The target is a cation transport ATPase from Alphaproteobacteria, possibly a single domain of it. Its site spans helices, strands and adjoining loops, and the binder is a 124-residue nanobody.

Target sequence: MSTTENLWRFARQTRIAHHIPGRVRLKLDGQAEGAAAEVRNFIDAASRAAGIRSINVNPLARSCVVEYDPAQIAPSAWQDIVDGTRSPHAERLLQALAGT

Starting binder: QVQLVETGGGLVQPGGSLRLSCTASGFTVDEYFMNWVRQAPGKGLEWLSLIYGVRPIKSYADSVKGRFTISRDNAKNTLYLQMNSLQPDDTAVYFCARLDASNVFAPFGGFGHWGQGTQVTVSS

In silico complex, binder last:
């Protein structure tokens, strides 16, 4: 299973709680109890990704805040990946997360 | 065997500072999500902070952000919590905990290894 397909599967289990350009809060869906490995993989990938400046994880809120460079990552890409829309912006975000 | 030992607790006046240490054995601290958690008298567990990976990634609960700093010395296999501007409601037993499960969002059920805790008391 490809790294990109794993990231799509993870993203479908999250929702955007807050978003302004450069700062997005992602929350894990309450039904995503079995997504443990995917959460760790996402945090690892995001910590290395070009265009991502920081990640602040809150385990009690089941959320993380990602600060990113909107010149490198289009703000619309976040909504597209959580929706499963494979737009060019979403594909670029997933490539950055995959380390390409 | 995996062991975690906290030290550095004590009695401090309001506005004071303490640094807690957590020395790990049986594993390497930079390979796991390492956490600080506290339990105030008569209350449940409160997650405070985590550190993970080689960069590292650090995260904080809103209640302590700006006052507490998590850090790590990999050569000593030791985790730290620097606590500044302490107030009476910071009084608690402080634990370090290793996240054994892969789901960072289920912290208390996924913390398979805990220290014995160190008491911090903030009182005038």
């Amino acid at each position: 299973m490809s790294t990109t397909e794993n990231l799509w599967r993870f993203a479908r289990q999250t929702r955007i709680a807050h978003h302004i350009p450069g700062r997005v809060r992602l929350k894990l869906d309450g039904q995503a109890e079995g997504a443990a490995a995917e959460v760790r993989n996402f945090i690892d990938a995001a910590s290395r990704a070009a265009g991502i400046r920081s990640i602040n994880v809150n385990p009690l809120a089941r959320s993380c805040v990602v600060e990113y460079d909107p010149a490198q990552i289009a703000p619309s890409a976040w909504q597209d990946i959580v929706d499963g829309t494979r737009s060019p912006h979403a594909e670029r975000l997933l490539q950055a997360l995959a380390g390409t | 065997q995996v062991q975690l030992v906290e030290t550095g607790g004590g009695l401090v006046q309001p506005g004071g500072s303490l640094r807690l240490s957590c020395t790990a054995s049986g594993f390497t601290v930079d390979e796991y999500f390492m956490n600080w958690v506290r339990q105030a008298p008569g209350k449940g567990l409160e997650w405070l902070s985590l550190i993970y990976g080689v960069r590292p990634i650090k995260s904080y609960a809103d209640s302590v952000k700006g006052r507490f700093t998590i850090s790590r010395d990999n050569a000593k296999n030791t985790l730290y919590l620097q606590m500044n501007s302490l107030q009476p409601d910071d009084t608690a037993v402080y634990f370090c905990a290793r996240l054994d499960a892969s789901n960072v969002f289920a912290p208390f059920g996924g913390f398979g290894h805990w220290g014995q805790g160190t008491q911090v008391t903030v009182s005038s």

All structures and binding effects described here are computed predictions, not experimental measurements. Numbering is sequential along each chain, rather than by an antibody scheme.

Initially, the binder's CDR1 and CDR2 meet the target helix from Arg40 to Ser47, while CDR2, CDR3 and the framework cover the target stretch from Asn56 to Arg62. Each mutant is made from, and compared with, the best design so far, termed the incumbent.

Introducing R55Y/S59L lowers predicted affinity. In the incumbent's CDR2, Arg55 hydrogen-bonds to the backbone of target Ser47, and Ser59 to target Asn56 and the Val57 backbone. Leucine lacks serine's hydroxyl, a plausible cost, but the mutant cannot be placed reliably.

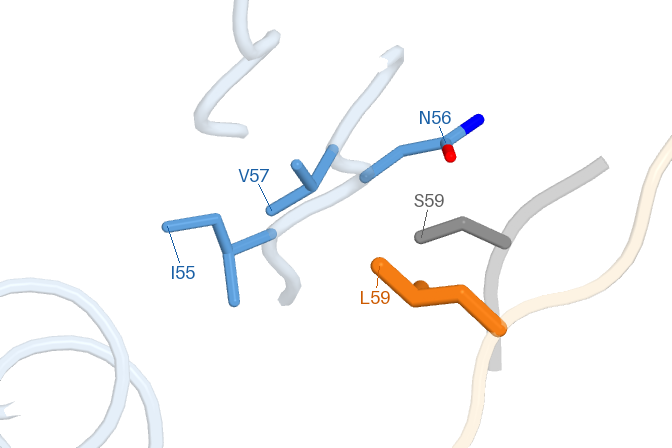
S59L beside target Ile55, Asn56 and Val57, with the old side chain gray, the new one orange and target residues blue. Throughout, dashed lines are the polar contacts of just the one model drawn; only those that persist from model to model count as bonds in the text.

P107G/G109P is predicted to favor complex formation strongly, and this mutant becomes the incumbent. Neither CDR3 proline holds a steady contact. Gly107 now grazes target Pro59 and Leu60, while Pro109 stays out of contact. Binder Phe105 gains packing against target Asn58 and Pro59, although binder Phe33 leaves target Ile43. Relocating the rigid proline may let the loop settle better.

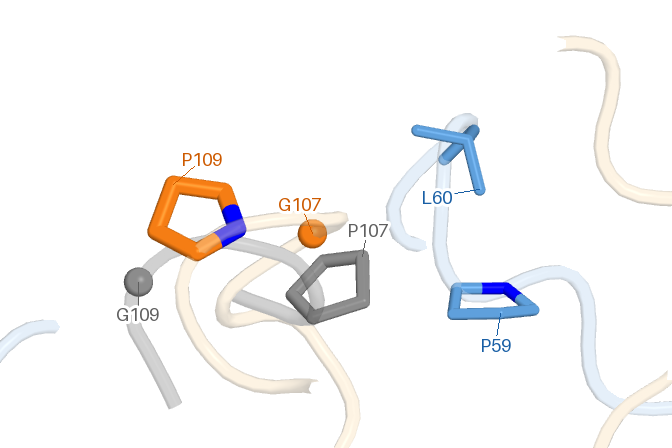
P107G/G109P with target Pro59 and Leu60.

For S102G/F111L, the computed verdict is an impaired binder. Binder Ser102 brushes target Ala36 and Arg40, whereas glycine reaches only Ala36. Neither residue at binder position 111 engages the target, so the contacts explain little.

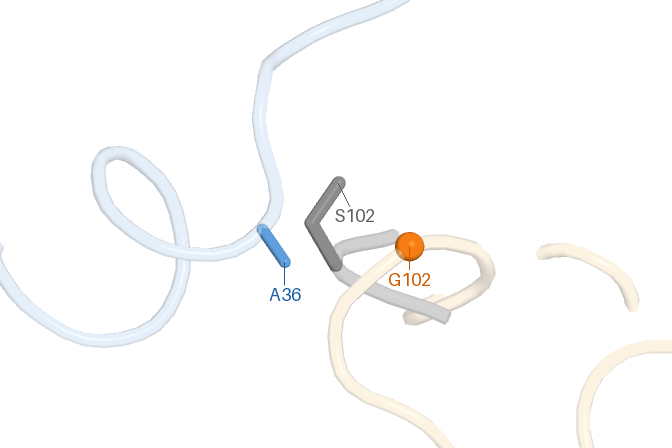
S102G near target Ala36, with the old binder superimposed on the new pose.

Introducing I57V/G107T reduces modelled affinity. Shortening binder residue 57 moves its packing from target Ser47 to Ile43, which binder Phe33 also regains. Thr107 loses glycine's light touch on target Pro59 and may restrict the loop, but the two effects cannot be separated.

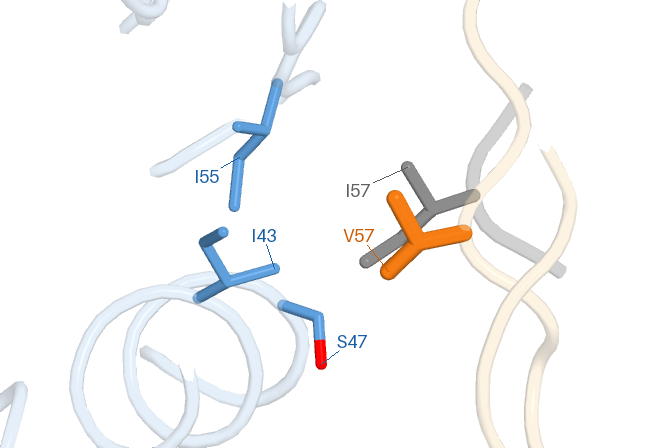
I57V with target Ile43, Ser47 and Ile55.

Y52G/A101S is expected to favor complex formation, and both mutations are carried forward. In the incumbent, Tyr52 only skims target Arg40 and Asp44, and Ala101 skims that arginine; neither replacement makes steady contact. Binder Val54, however, gains a backbone hydrogen bond to target Asp44 and rests against Asp44 and Arg48. Removing the ring may let CDR2 approach the helix.

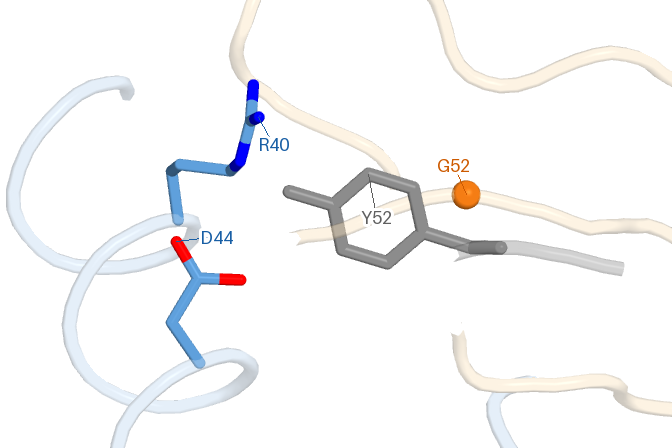
Y52G with target Arg40 and Asp44.

The I57F/F108Y mutant is predicted to be a poorer binder. Phe57 keeps isoleucine's contacts with target Ile43, Ile55 and Val57 and adds Ser47, while Tyr108 stays on target Leu60. Despite gains elsewhere, binder Val54 loses its hold on the helix, suggesting that extra bulk displaces CDR2.

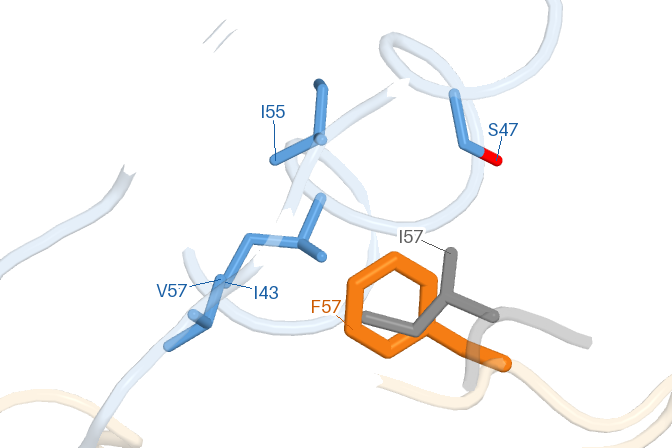
I57F among target Ile43, Ser47, Ile55 and Val57.

Introducing F33K/I57L sharply lowers predicted affinity. Binder Phe33 lies against target Arg40 and Ile43, whereas lysine finds no stable partner, perhaps repelled by the arginine. Leu57 only grazes the hydrophobic patch that isoleucine covers, the pose shifts, and binder Val54 loses its helix contacts.

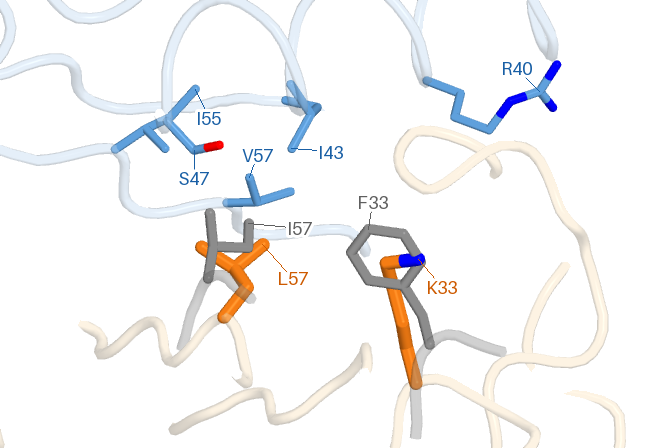
F33K/I57L with target Arg40, Ile43, Ser47, Ile55 and Val57.

S102G/A106L favors modelled complex formation and becomes the incumbent. Leu106 reaches target Glu33, where alanine has no steady contact, although binder Phe105 leaves target Asn58. Gly102, like serine, touches the helix only lightly. Since S102G also occurs in an impaired mutant, leucine's added packing is the likelier cause, though it is not isolated.

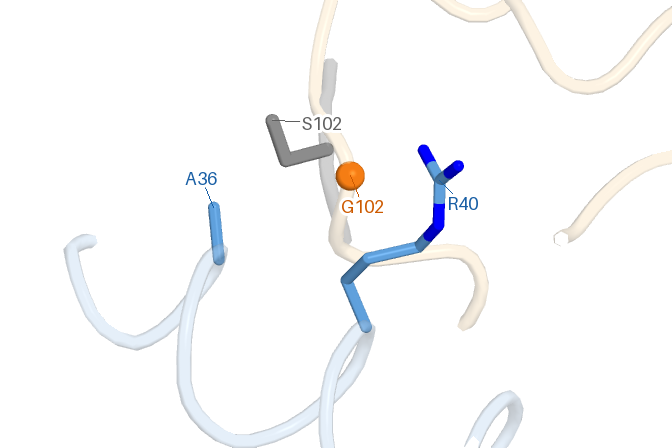
S102G beside target Ala36 and Arg40.

For S101F/F105Y, the predicted verdict is a severely impaired binder. The incumbent's Ser101 just reaches target Ala36, while its Phe105 nestles among target Leu28, Val39, Val57, Arg62 and Ser63. Either enlargement could crowd the interface, but no dependable pose emerges.

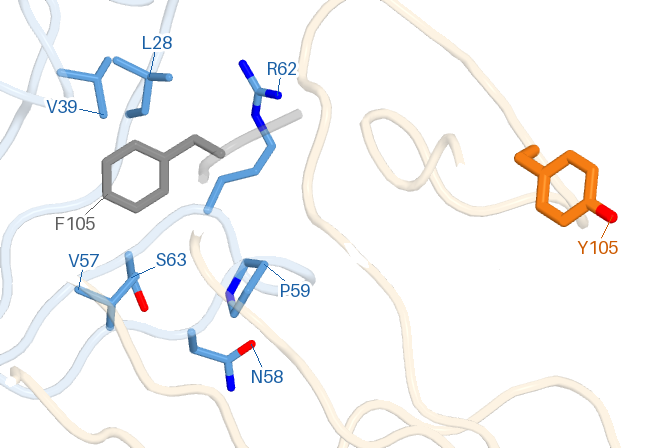
F105Y overlaid on the incumbent's pose, with target Leu28, Val39, Val57, Asn58, Pro59, Arg62 and Ser63.

Introducing L50E/F105Y greatly lowers computed affinity, and placement is again uncertain. Binder Leu50 normally rests on target Pro59. Burying a charge there, or a hydroxyl in the partly hydrophobic pocket around binder residue 105, would plausibly be costly.

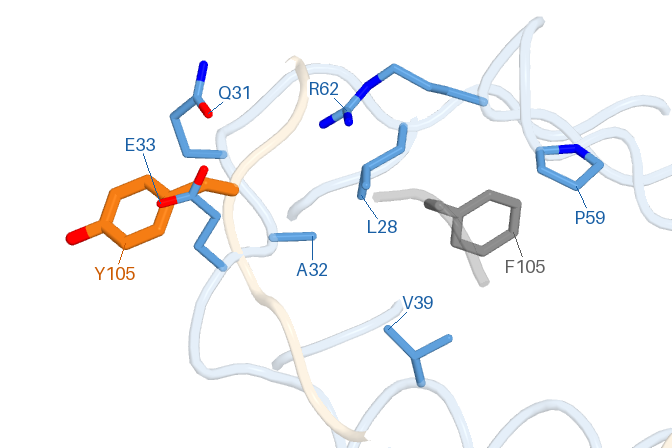
F105Y overlaid on the incumbent's pose, with target Leu28, Gln31, Ala32, Glu33, Val39, Pro59 and Arg62.

S101M/V104S is predicted to disfavor complex formation strongly. Binder Val104 bridges target Ile43 and Val57, a nonpolar surface ill suited to serine, and methionine adds bulk near target Ala36. Without a reliable pose, both explanations remain inferences.

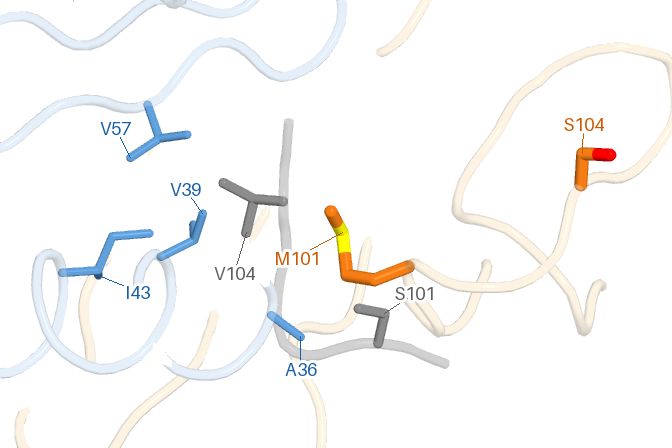
S101M/V104S overlaid on the incumbent's pose, with target Ala36, Val39, Ile43 and Val57.

The G53D/V104M mutant is modelled as a much weaker binder, with no well-defined complex. Binder Gly53 sits close to target Arg40 and Asp44, where aspartate could meet crowding or repulsion from Asp44. Methionine may be too long for the space binder Val104 fills.

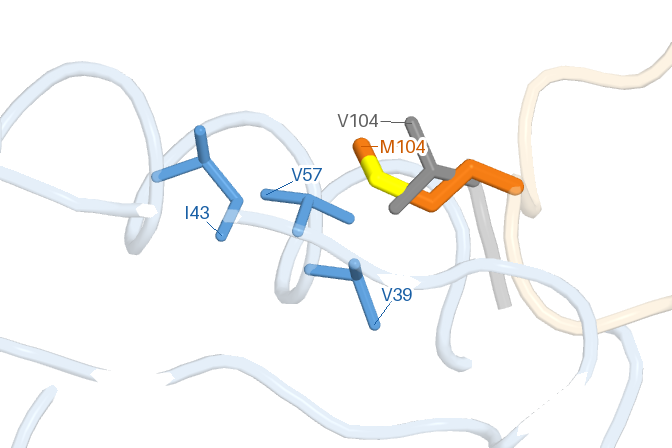
V104M with target Val39, Ile43 and Val57.

Introducing L50I/F105S markedly lowers expected affinity and leaves the pose unresolved. Serine removes the ring that spans target Leu28, Val39 and their neighbors, probably leaving a cavity. Isoleucine's different branching may also disturb packing on target Pro59.

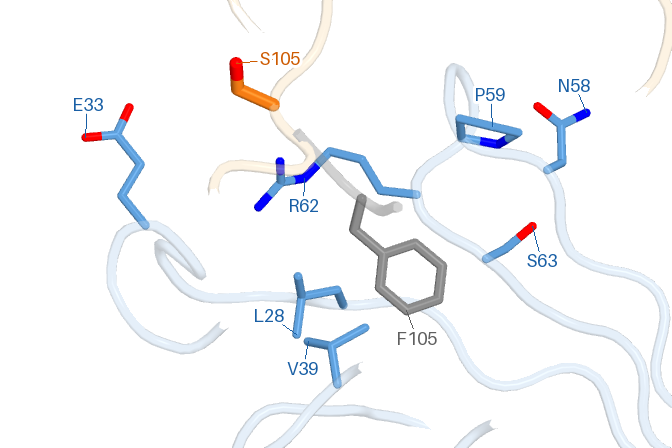
F105S overlaid on the incumbent's pose, with target Leu28, Glu33, Val39, Asn58, Pro59, Arg62 and Ser63.

K58L/S59I is expected to disfavor complex formation heavily, and yields no trustworthy pose. Binder Lys58 only brushes target Ile55 and Asn56, whereas binder Ser59 hydrogen-bonds to the target Val57 backbone. Losing that small polar side chain seems the greater liability.

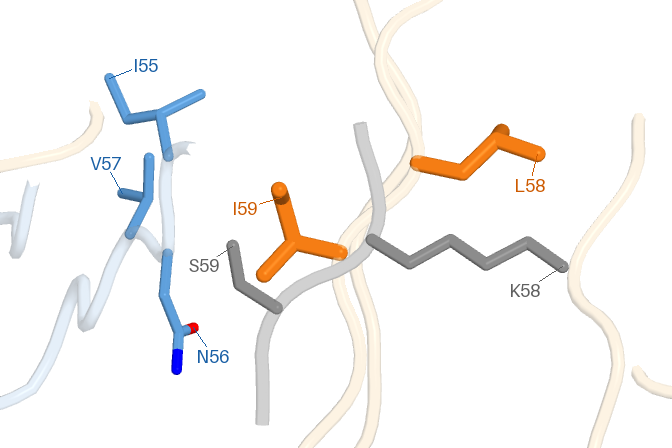
K58L/S59I beside target Ile55, Asn56 and Val57.

For S59M/F105Y, the computed verdict is a greatly impaired binder, without a credible placement. Methionine cannot reproduce serine's bond to the target strand, and tyrosine adds a hydroxyl to a closely surrounded ring. Either may be responsible.

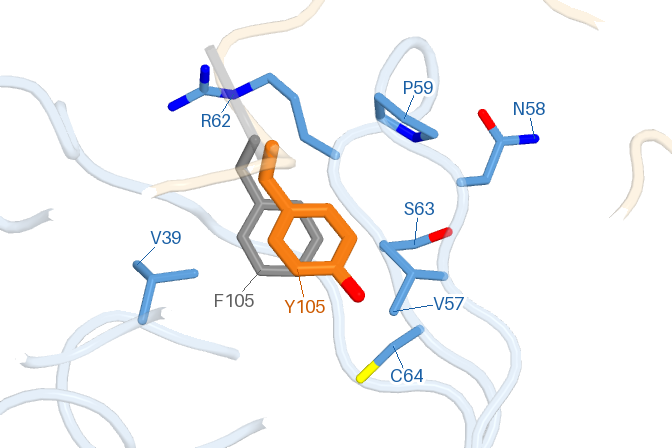
F105Y overlaid on the incumbent's pose, with target Val39, Val57, Asn58, Pro59, Arg62, Ser63 and Cys64.

Introducing S101A/F108L steeply lowers predicted affinity. Ala101 loses a slight touch on target Ala36, while Leu108, like phenylalanine, meets target Leu60. CDR3 gains contacts with target Pro59 and Cys64, but binder Val54 and Val104 leave target Arg48 and Ile43, respectively. This exchange does not readily explain so large a loss.

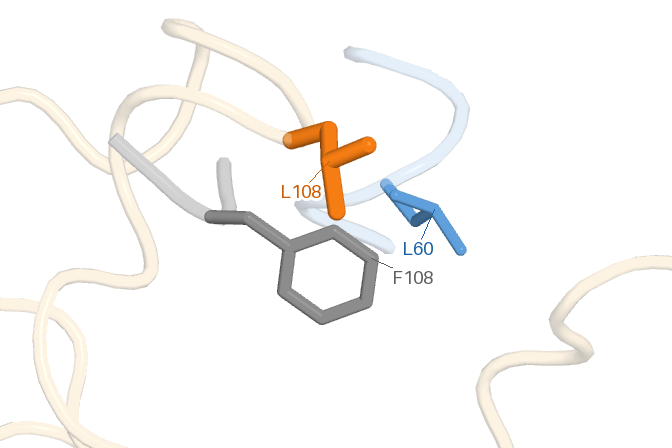
F108L against target Leu60.

The best design overall carries Y52G/A101S/S102G/A106L/P107G/G109P. It is predicted to bind far better than the starting nanobody, through a confidently modelled interface.

Final binder: QVQLVETGGGLVQPGGSLRLSCTASGFTVDEYFMNWVRQAPGKGLEWLSLIGGVRPIKSYADSVKGRFTISRDNAKNTLYLQMNSLQPDDTAVYFCARLDSGNVFLGFPGFGHWGQGTQVTVSS

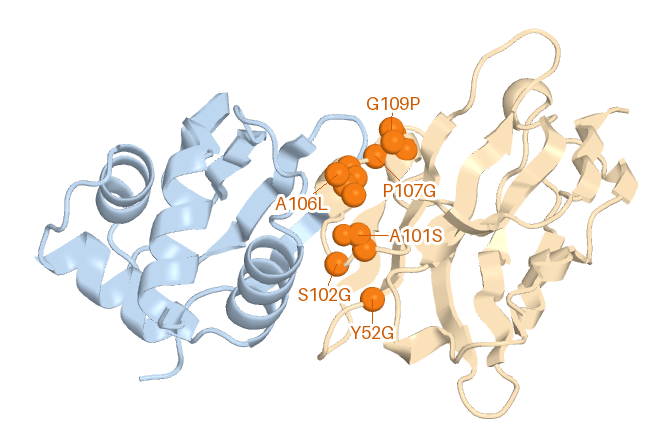
The final complex, with the target pale blue, the binder pale orange and side chains that differ from the start as orange spheres.

The predictions favor a binder with closely fitted hydrophobic side chains. In CDR3, these are Phe105 among target Leu28, Val39 and Val57, compact Val104 on target Ile43 and Val57, Leu106 against target Glu33, and Phe108 on target Leu60. Binder Phe33 covers target Arg40 and Ile43, binder Ile57 spans helix and strand, and binder Trp47 and Leu50 meet target Pro59. Around them, binder Arg55, Ser59 and Asn103 hydrogen-bond to the target backbone, and the backbones of binder Val54 and Tyr60 bond to target Asp44 and Asn56.

Loop shape also appears to matter, with glycine at binder positions 52 and 107 and proline at 109 in the favored combination. The predictions disfavor mutants with charge at binder positions 33, 50 or 53, bulk at 59 or 101, or the tested replacements of Ile57, Val104, Phe105 and Phe108. Because every mutant pairs two mutations, these single-position preferences remain inferences.